Scientist: The target is a Brassicaceae protein of the tetratricopeptide-like helical domain superfamily.

Target sequence: MDMSGEGAAVLQRLEDALAVAEAEYLVKEARDVRLIIAQIHILQKNIDEALKSYEQLTKEDPKDFRPYLCSETTSIFGMIVNHK

Starting nanobody: EVQLVESGGGLVQPGGSLRLSCAASGRTSTLKSMAWFRQAPGQEREFVAGIYVRQGVPLYADSVRGRFTNSRDNSKNTLYLQMNSLRAEDTAVYYCAASPKFIYRGLFKPDNFDYWGQGTLVTVSS

Co-folded model of the target and the binder:
């Protein structure tokens, strides 16, 4: 749901923040930003991109259940909106 | 598409320095991540240094941190790798790689890069 290009501008700002976090080894902050980016992909109907992000975030830290829960919710939502 | 051409490789003594260049051409405005990888004989390609193109933020493998500097000249679409304090174990073919995706730090791996140069040989030997 990119309503005027504002979604692209938000993603760019998030990537700017993520680049700093990645370069400074701020692992917790990088994970928080990556979760937000994935949510933006869902809003833009890039469901597969979001699911890939959640899978990778879960692999990197299995004790952090946030990406797992987000992935399950996203998969269920995707099935509902695509049901014929 | 994007073409990448590396240059600057050569023979250098331990402790010496080299600067590698990677000239990018084509649809370079779509690139978000660039990186240097290297491959020694009998080994898999390994990550050396990366850069987020728009942000200008470099990343480094632990083995080269403090010795290598990764930087980009936006006006020339060229990525530079300044290699100082070279060691014999730095001997390898160095490859430039690029992607239109923002590659997360743990995913600077060969499989995640779309465009590759042909490589330039660096030999560190007495």
């Amino acid at each position: 749901m990119d309503m005027s290009g504002e979604g692209a501008a938000v993603l760019q700002r998030l990537e700017d923040a993520l680049a700093v976090a990645e370069a400074e080894y701020l692992v917790k902050e990088a994970r928080d930003v990556r979760l937000i980016i994935a949510q933006i992909h869902i809003l833009q109907k890039n469901i597969d991109e979001a699911l890939k992000s959640y899978e990778q975030l879960t692999k990197e830290d299995p004790k952090d259940f946030r990406p797992y829960l987000c992935s399950e919710t996203t998969s269920i939502f995707g099935m509902i909106v695509n049901h014929k | 598409e994007v073409q990448l051409v590396e240059s600057g490789g050569g023979l250098v003594q331990p402790g010496g320095s080299l600067r590698l260049s990677c000239a990018a051409s084509g649809r370079t405005s779509t690139l978000k991540s660039m990186a240097w990888f290297r491959q020694a004989p009998g080994q898999e390609r390994e990550f050396v240094a990366g850069i987020y193109v728009r942000q200008g933020v470099p990343l480094y493998a632990d083995s080269v941190r403090g010795r290598f500097t990764n930087s980009r000249d936006n006006s020339k679409n060229t990525l530079y790798l300044q290699m100082n304090s070279l060691r014999a174990e730095d001997t390898a073919v160095y490859y430039c790689a690029a992607s239109p995706k923002f590659i997360y730090r743990g995913l600077f791996k060969p499989d995640n890069f779309d465009y590759w140069g042909q490589g330039t040989l660096v030999t560190v030997s007495s």

Colleague: All the structures and binding outcomes we discuss are computed predictions, and none is an experimental measurement.

Scientist: The first round changes V to K at position 57 of the binder, counting sequentially along the chain. In CDR2, the valine rests against the target's A19. What happens?

Colleague: Predicted binding is stronger, so K57 is carried forward. The lysine still rests on A19, and the binder's Y52 gains contact with the target's E22. A positive charge may suit this acidic stretch of helix, though K57 forms no salt bridge.

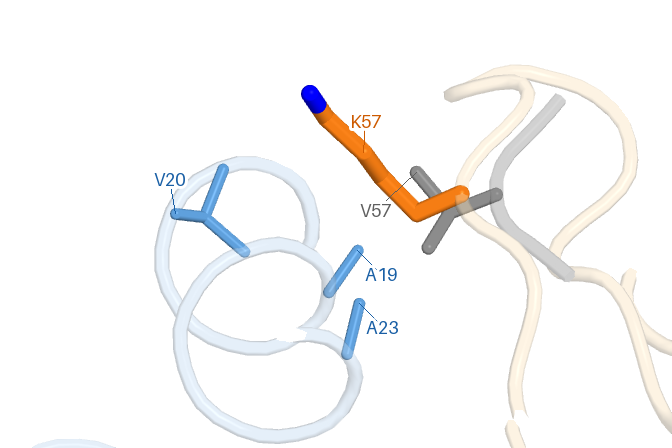
V to K at position 57, with the old side chain in gray, the new one in orange, and target residues A19, V20 and A23 in blue. These views use one predicted model apiece and draw its polar contacts as dashes; some don't hold up in repeat predictions, and the text doesn't count them.

Scientist: Also in CDR2, R54 lies against the target's Q12 and forms a salt bridge with its D16. What about R to G at position 54?

Colleague: Predicted affinity falls, and R54 stays. Glycine has no lasting contact with the target. Losing the charge pair and the packing is the likely cost, and glycine may also loosen the loop.

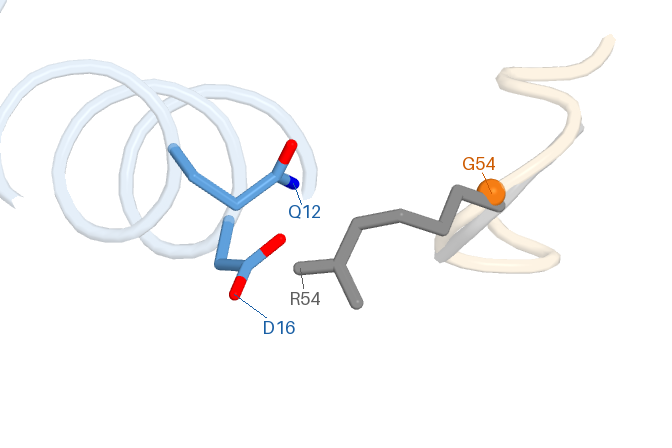
R to G at position 54, beside target residues Q12 and D16.

Scientist: Over in CDR3, L107 touches the target's Q56. How does L to H at position 107 fare?

Colleague: It is predicted to be harmless, but with no real gain it isn't kept. Histidine still touches Q56 and adds a hydrogen bond to the target's E60, while the binder's K57 meets the target's V20. The contacts don't explain why these additions bring no benefit.

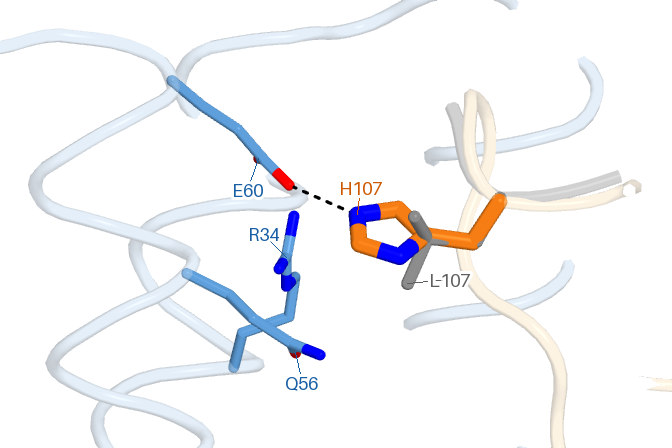
L to H at position 107, with target residues R34, Q56 and E60.

Scientist: And L to Y at position 107, again replacing the leucine that sits on the target's Q56?

Colleague: Predicted affinity rises, and the best design so far now carries both K57 and Y107. Tyrosine lies against the target's Q56 and E60 and hydrogen bonds to E60. Histidine makes that bond too, so the advantage probably comes from the larger ring packing against E60 as well.

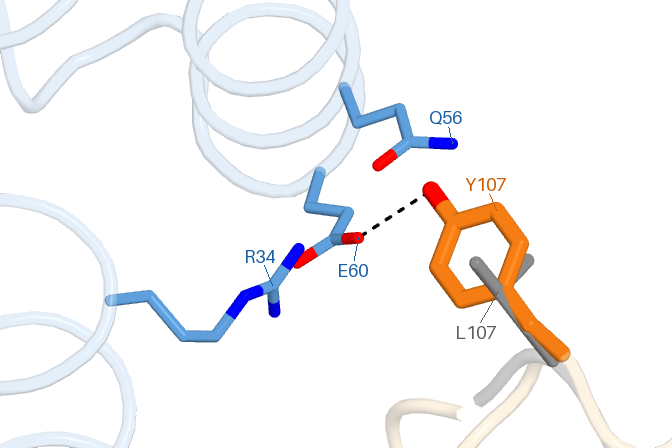
L to Y at position 107, with target residues R34, Q56 and E60.

Scientist: In CDR1, K32 leans on the target's E15 and forms a salt bridge with it. What does K to E at position 32 do?

Colleague: Predicted binding is far weaker, so the lysine stays. The variant can't be placed reliably on the target, which leaves no new contacts to describe. Reversing the charge presumably turns an attraction to E15 into a repulsion.

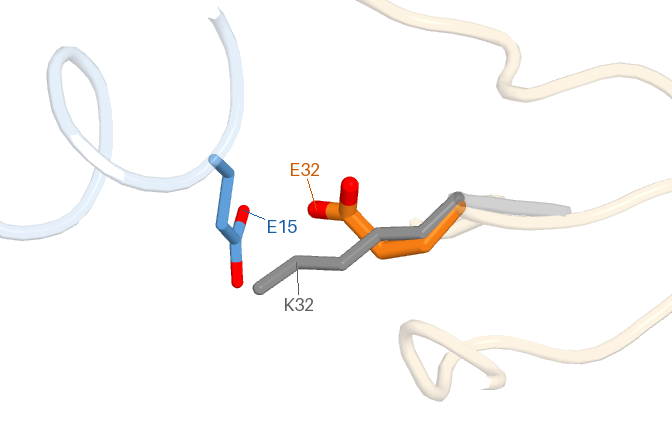
K to E at position 32, overlaid on the earlier design's pose near target residue E15.

Scientist: The next round takes Y to N at position 107. The tyrosine packs against the target's Q56 and E60, with a hydrogen bond to E60. What is the result?

Colleague: The predicted effect is negative, and Y107 remains. Asparagine only hydrogen bonds to Q56, and the binder's framework residue R65 loses its hydrogen bond to the target's Y25. The small amide seems too short to reach E60 or replace the ring's packing.

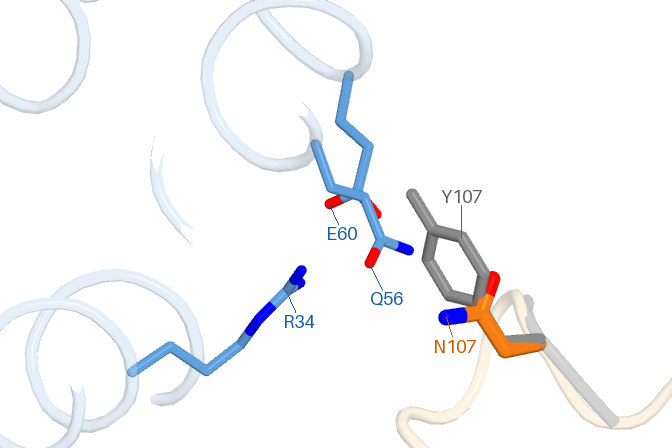
Y to N at position 107, near target residues R34, Q56 and E60.

Scientist: In the best design so far, R54 touches and hydrogen bonds to the target's Q12, besides pairing with its D16. How about R to Y at position 54?

Colleague: Predicted affinity falls sharply, and the mutation is dropped. No trustworthy bound arrangement emerges. Both glycine and tyrosine remove the positive charge, which suggests the salt bridge matters. A rigid ring may also fit poorly where the flexible arginine lies.

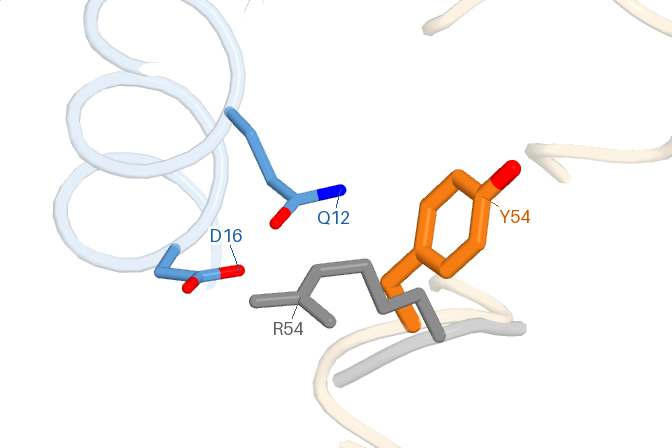
R to Y at position 54, superimposed on the earlier design's pose with target residues Q12 and D16.

Scientist: F102, in CDR3, lies across the target's E15, L18 and A19. What follows from F to D at position 102?

Colleague: That is predicted to be very harmful, so F102 stays. Where this variant would sit is uncertain. Aspartate would put a negative charge next to E15 and against the nonpolar L18 and A19, which probably adds to the cost of losing the ring.

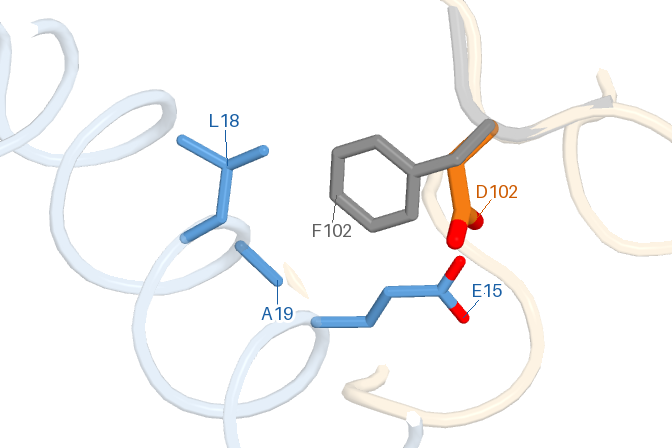
F to D at position 102, placed on the earlier design's pose with target residues E15, L18 and A19.

Scientist: R105, also in CDR3, packs against the target's E22 and Y25. Its backbone hydrogen bonds to E22, and its side chain bonds to Y25 and the backbone of E22. What about R to K at position 105?

Colleague: Predicted binding is weaker, and arginine is retained. Lysine keeps the packing and the bond from its own backbone, but makes neither side-chain bond. The binder's Y60 also loses a backbone hydrogen bond to Y25, and its Y52 switches from packing on E22 to hydrogen bonding with it. Charge alone appears insufficient without the branched tip that lets arginine donate bonds in several directions.

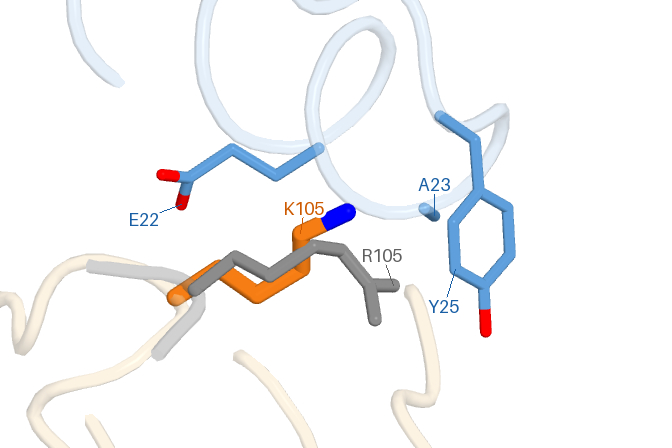
R to K at position 105, with target residues E22, A23 and Y25.

Scientist: Suppose the mutation is Y to G at position 107, where the ring contacts the target's Q56 and E60?

Colleague: Predicted affinity falls, so tyrosine stays. Glycine makes no consistent contact, and the binder's R54 loses its hydrogen bond to the target's Q12. As with asparagine, the likely problem is too little side chain to span the gap to this helix.

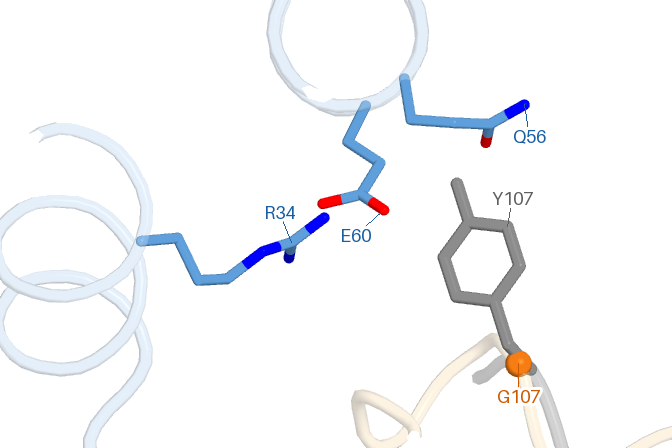
Y to G at position 107, beside target residues R34, Q56 and E60.

Scientist: P58 in CDR2 only grazes the target's A23. How does P to T at position 58 turn out?

Colleague: Predicted binding is essentially unchanged, and proline is left in place. Threonine likewise just brushes A23. The position probably contributes little directly, and the loop seems to tolerate losing proline's rigidity.

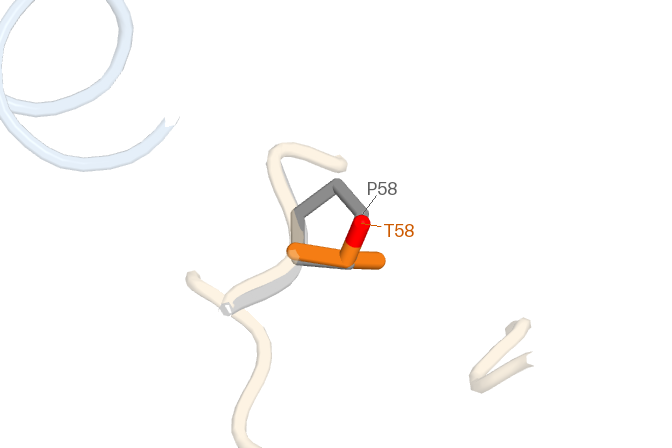
P to T at position 58, with no target residue near enough to be drawn.

Scientist: Y52 in CDR2 sits against the target's A19 and E22. What comes of Y to H at position 52?

Colleague: The mutation is predicted to be harmful and is set aside. Histidine hydrogen bonds to E22 but gives up the packing. The binder's L59 also loses contact with E22, while the target's Y25 loses its bond to the binder's Y60 backbone and its packing with the binder's R65. The larger ring may help seat this whole side of the nanobody.

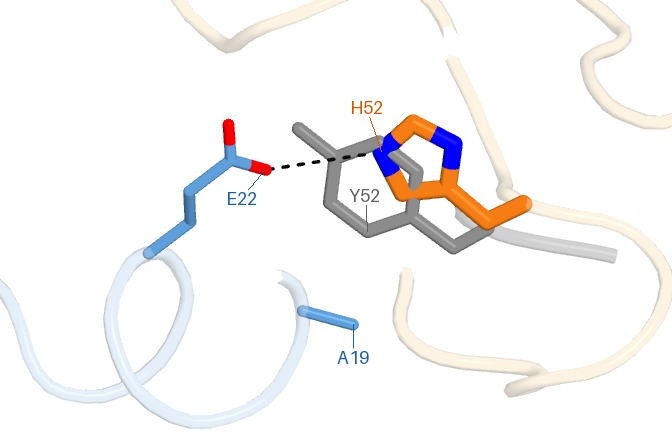
Y to H at position 52, with target residues A19 and E22.

Scientist: What about F to V at position 102, replacing the ring that covers the target's E15, L18 and A19?

Colleague: The predicted effect is strongly negative, so phenylalanine stays. Valine touches L18 and A19 but misses E15, and the interface shifts. The binder's Y52 and R105 gain contacts with the target's A23, and its K57 leaves A19 for a salt bridge with the target's E24. The binder's R54 loses its bond to the target's Q12, and the binder's Q55 stops packing against the target's D16. Valine is nonpolar, but apparently too small to hold the original arrangement.

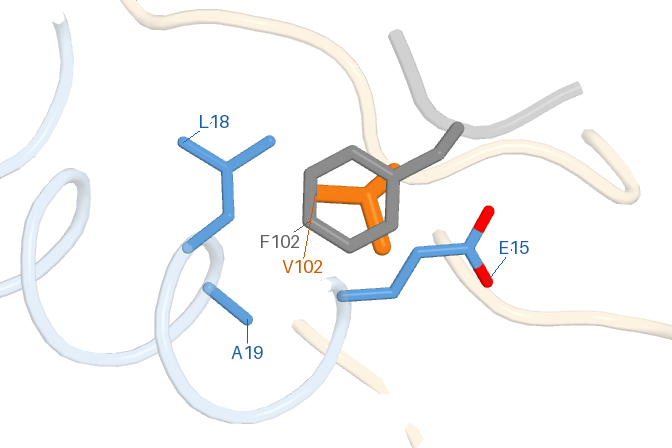
F to V at position 102, among target residues E15, L18 and A19.

Scientist: Back in CDR1, the lysine packs and pairs with the target's E15. How does K to Y at position 32 compare with the best design so far?

Colleague: Its predicted binding is weaker, and K32 is kept. Tyrosine hardly reaches E15, and the hydrogen bond between the binder's R54 and the target's Q12 disappears. The loss is smaller than with glutamate, consistent with removing an attraction without adding a repulsion.

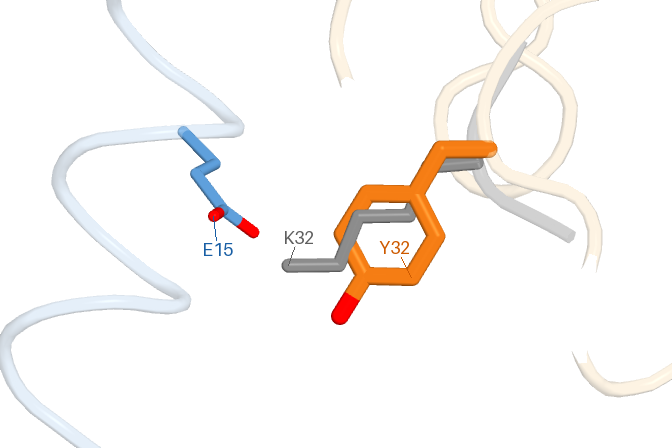
K to Y at position 32, next to target residue E15.

Scientist: Another round tries F to H at position 102, at the contact with the target's E15, L18 and A19. What happens there?

Colleague: Predicted affinity falls, so it isn't adopted. Histidine keeps L18 and A19, loses E15, and hydrogen bonds to the target's E22, as the binder's Y52 now does too. A flat ring may preserve more of the fit than valine does, but this smaller, more polar one seems a poorer cover than phenylalanine.

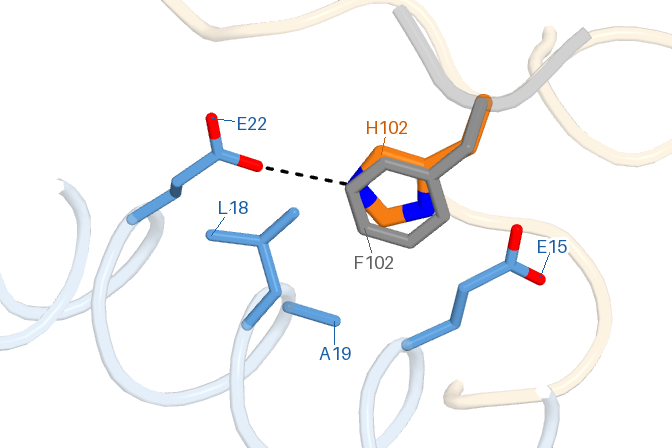
F to H at position 102, with target residues E15, L18, A19 and E22.

Scientist: And R to Y at position 105, where arginine both packs and hydrogen bonds with the target's E22 and Y25?

Colleague: The predicted effect is negative, leaving R105 in place. Tyrosine keeps the bond from its backbone to E22 and rests against Y25, but the side-chain bonds and the packing on E22 are gone. Together with the lysine result, this points to arginine's hydrogen-bonding geometry as the useful feature.

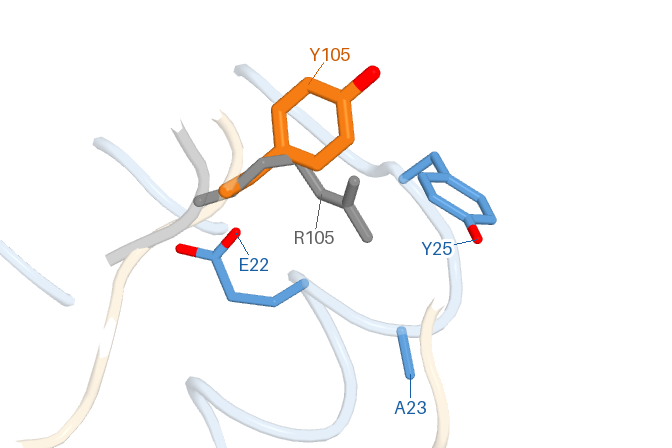
R to Y at position 105, near target residues E22, A23 and Y25.

Scientist: How does F to N at position 102 fare, starting again from phenylalanine on the target's E15, L18 and A19?

Colleague: Predicted binding is much weaker, and the mutation is discarded. Asparagine hydrogen bonds to E15 but loses the packing. The binder's R105 gains a salt bridge with the target's E22, yet these polar contacts seemingly can't make up for uncovering L18 and A19.

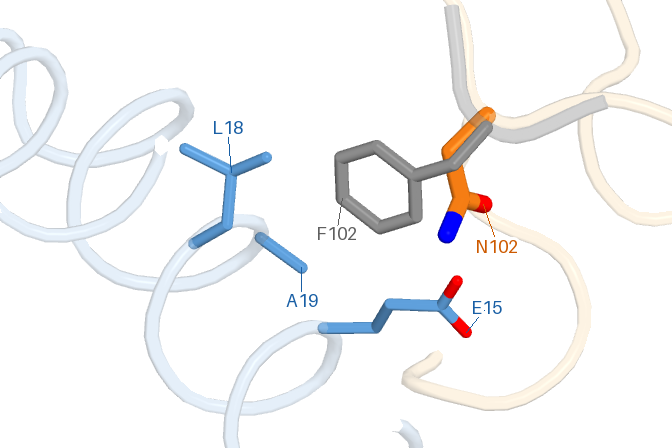
F to N at position 102, beside target residues E15, L18 and A19.

Scientist: What about F to I at position 102, on that same target patch of E15, L18 and A19?

Colleague: It is predicted to be harmful, so F102 remains. Isoleucine touches E15 and L18 but not A19. Like histidine, it costs less than the smaller valine, asparagine or aspartate, which suggests that size matters and that a broad nonpolar ring covers this patch best.

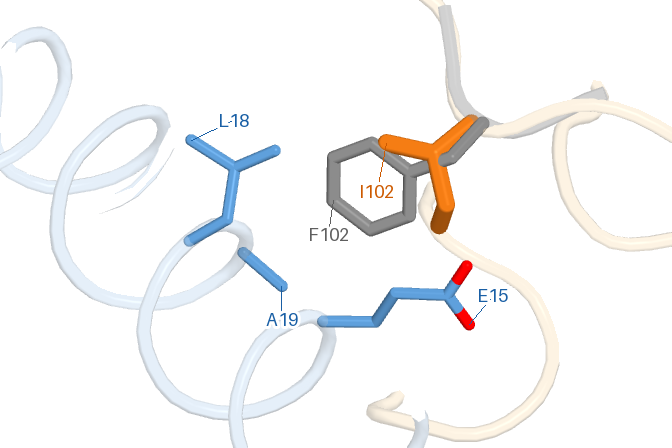
F to I at position 102, with target residues E15, L18 and A19.

Scientist: Which design is best overall?

Colleague: The one with V to K at position 57 and L to Y at position 107. Its predicted binding is stronger than the starting nanobody's, and its interface is modelled with moderate confidence.

Final sequence: EVQLVESGGGLVQPGGSLRLSCAASGRTSTLKSMAWFRQAPGQEREFVAGIYVRQGKPLYADSVRGRFTNSRDNSKNTLYLQMNSLRAEDTAVYYCAASPKFIYRGYFKPDNFDYWGQGTLVTVSS

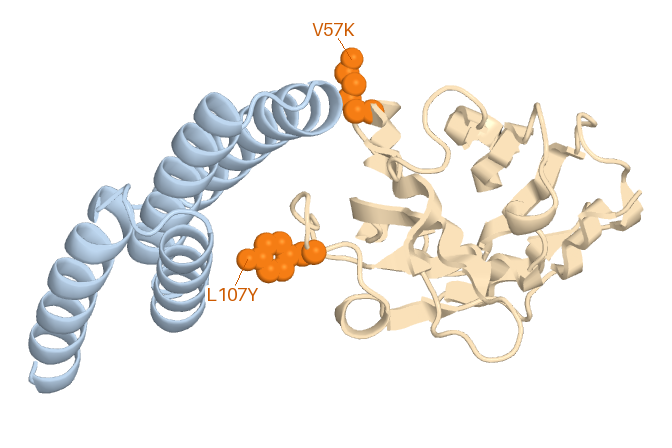
The whole final complex, with the target in pale blue, the binder in pale orange, and the changed side chains K57 and Y107 as orange spheres.

Scientist: So what does this target want from a binder?

Colleague: The predictions favor positive side chains facing its acidic helix, with the binder's K32 paired to the target's E15 and the binder's R54 to the target's D16. Lysine is also preferred to valine at binder position 57. They favor large aromatic rings too: F102 over the target's E15, L18 and A19, Y52 on its A19 and E22, and Y107 reaching its Q56 and E60. At binder position 105 they favor arginine, hydrogen bonded to the target's E22 and Y25, while position 58 accepts either proline or threonine.

The changes to avoid, by these predictions, are removing or reversing the charge at 32, replacing arginine at 54 or 105, and shrinking the rings, especially at 102. On this surface, a new hydrogen bond is not expected to repay the loss of broad packing.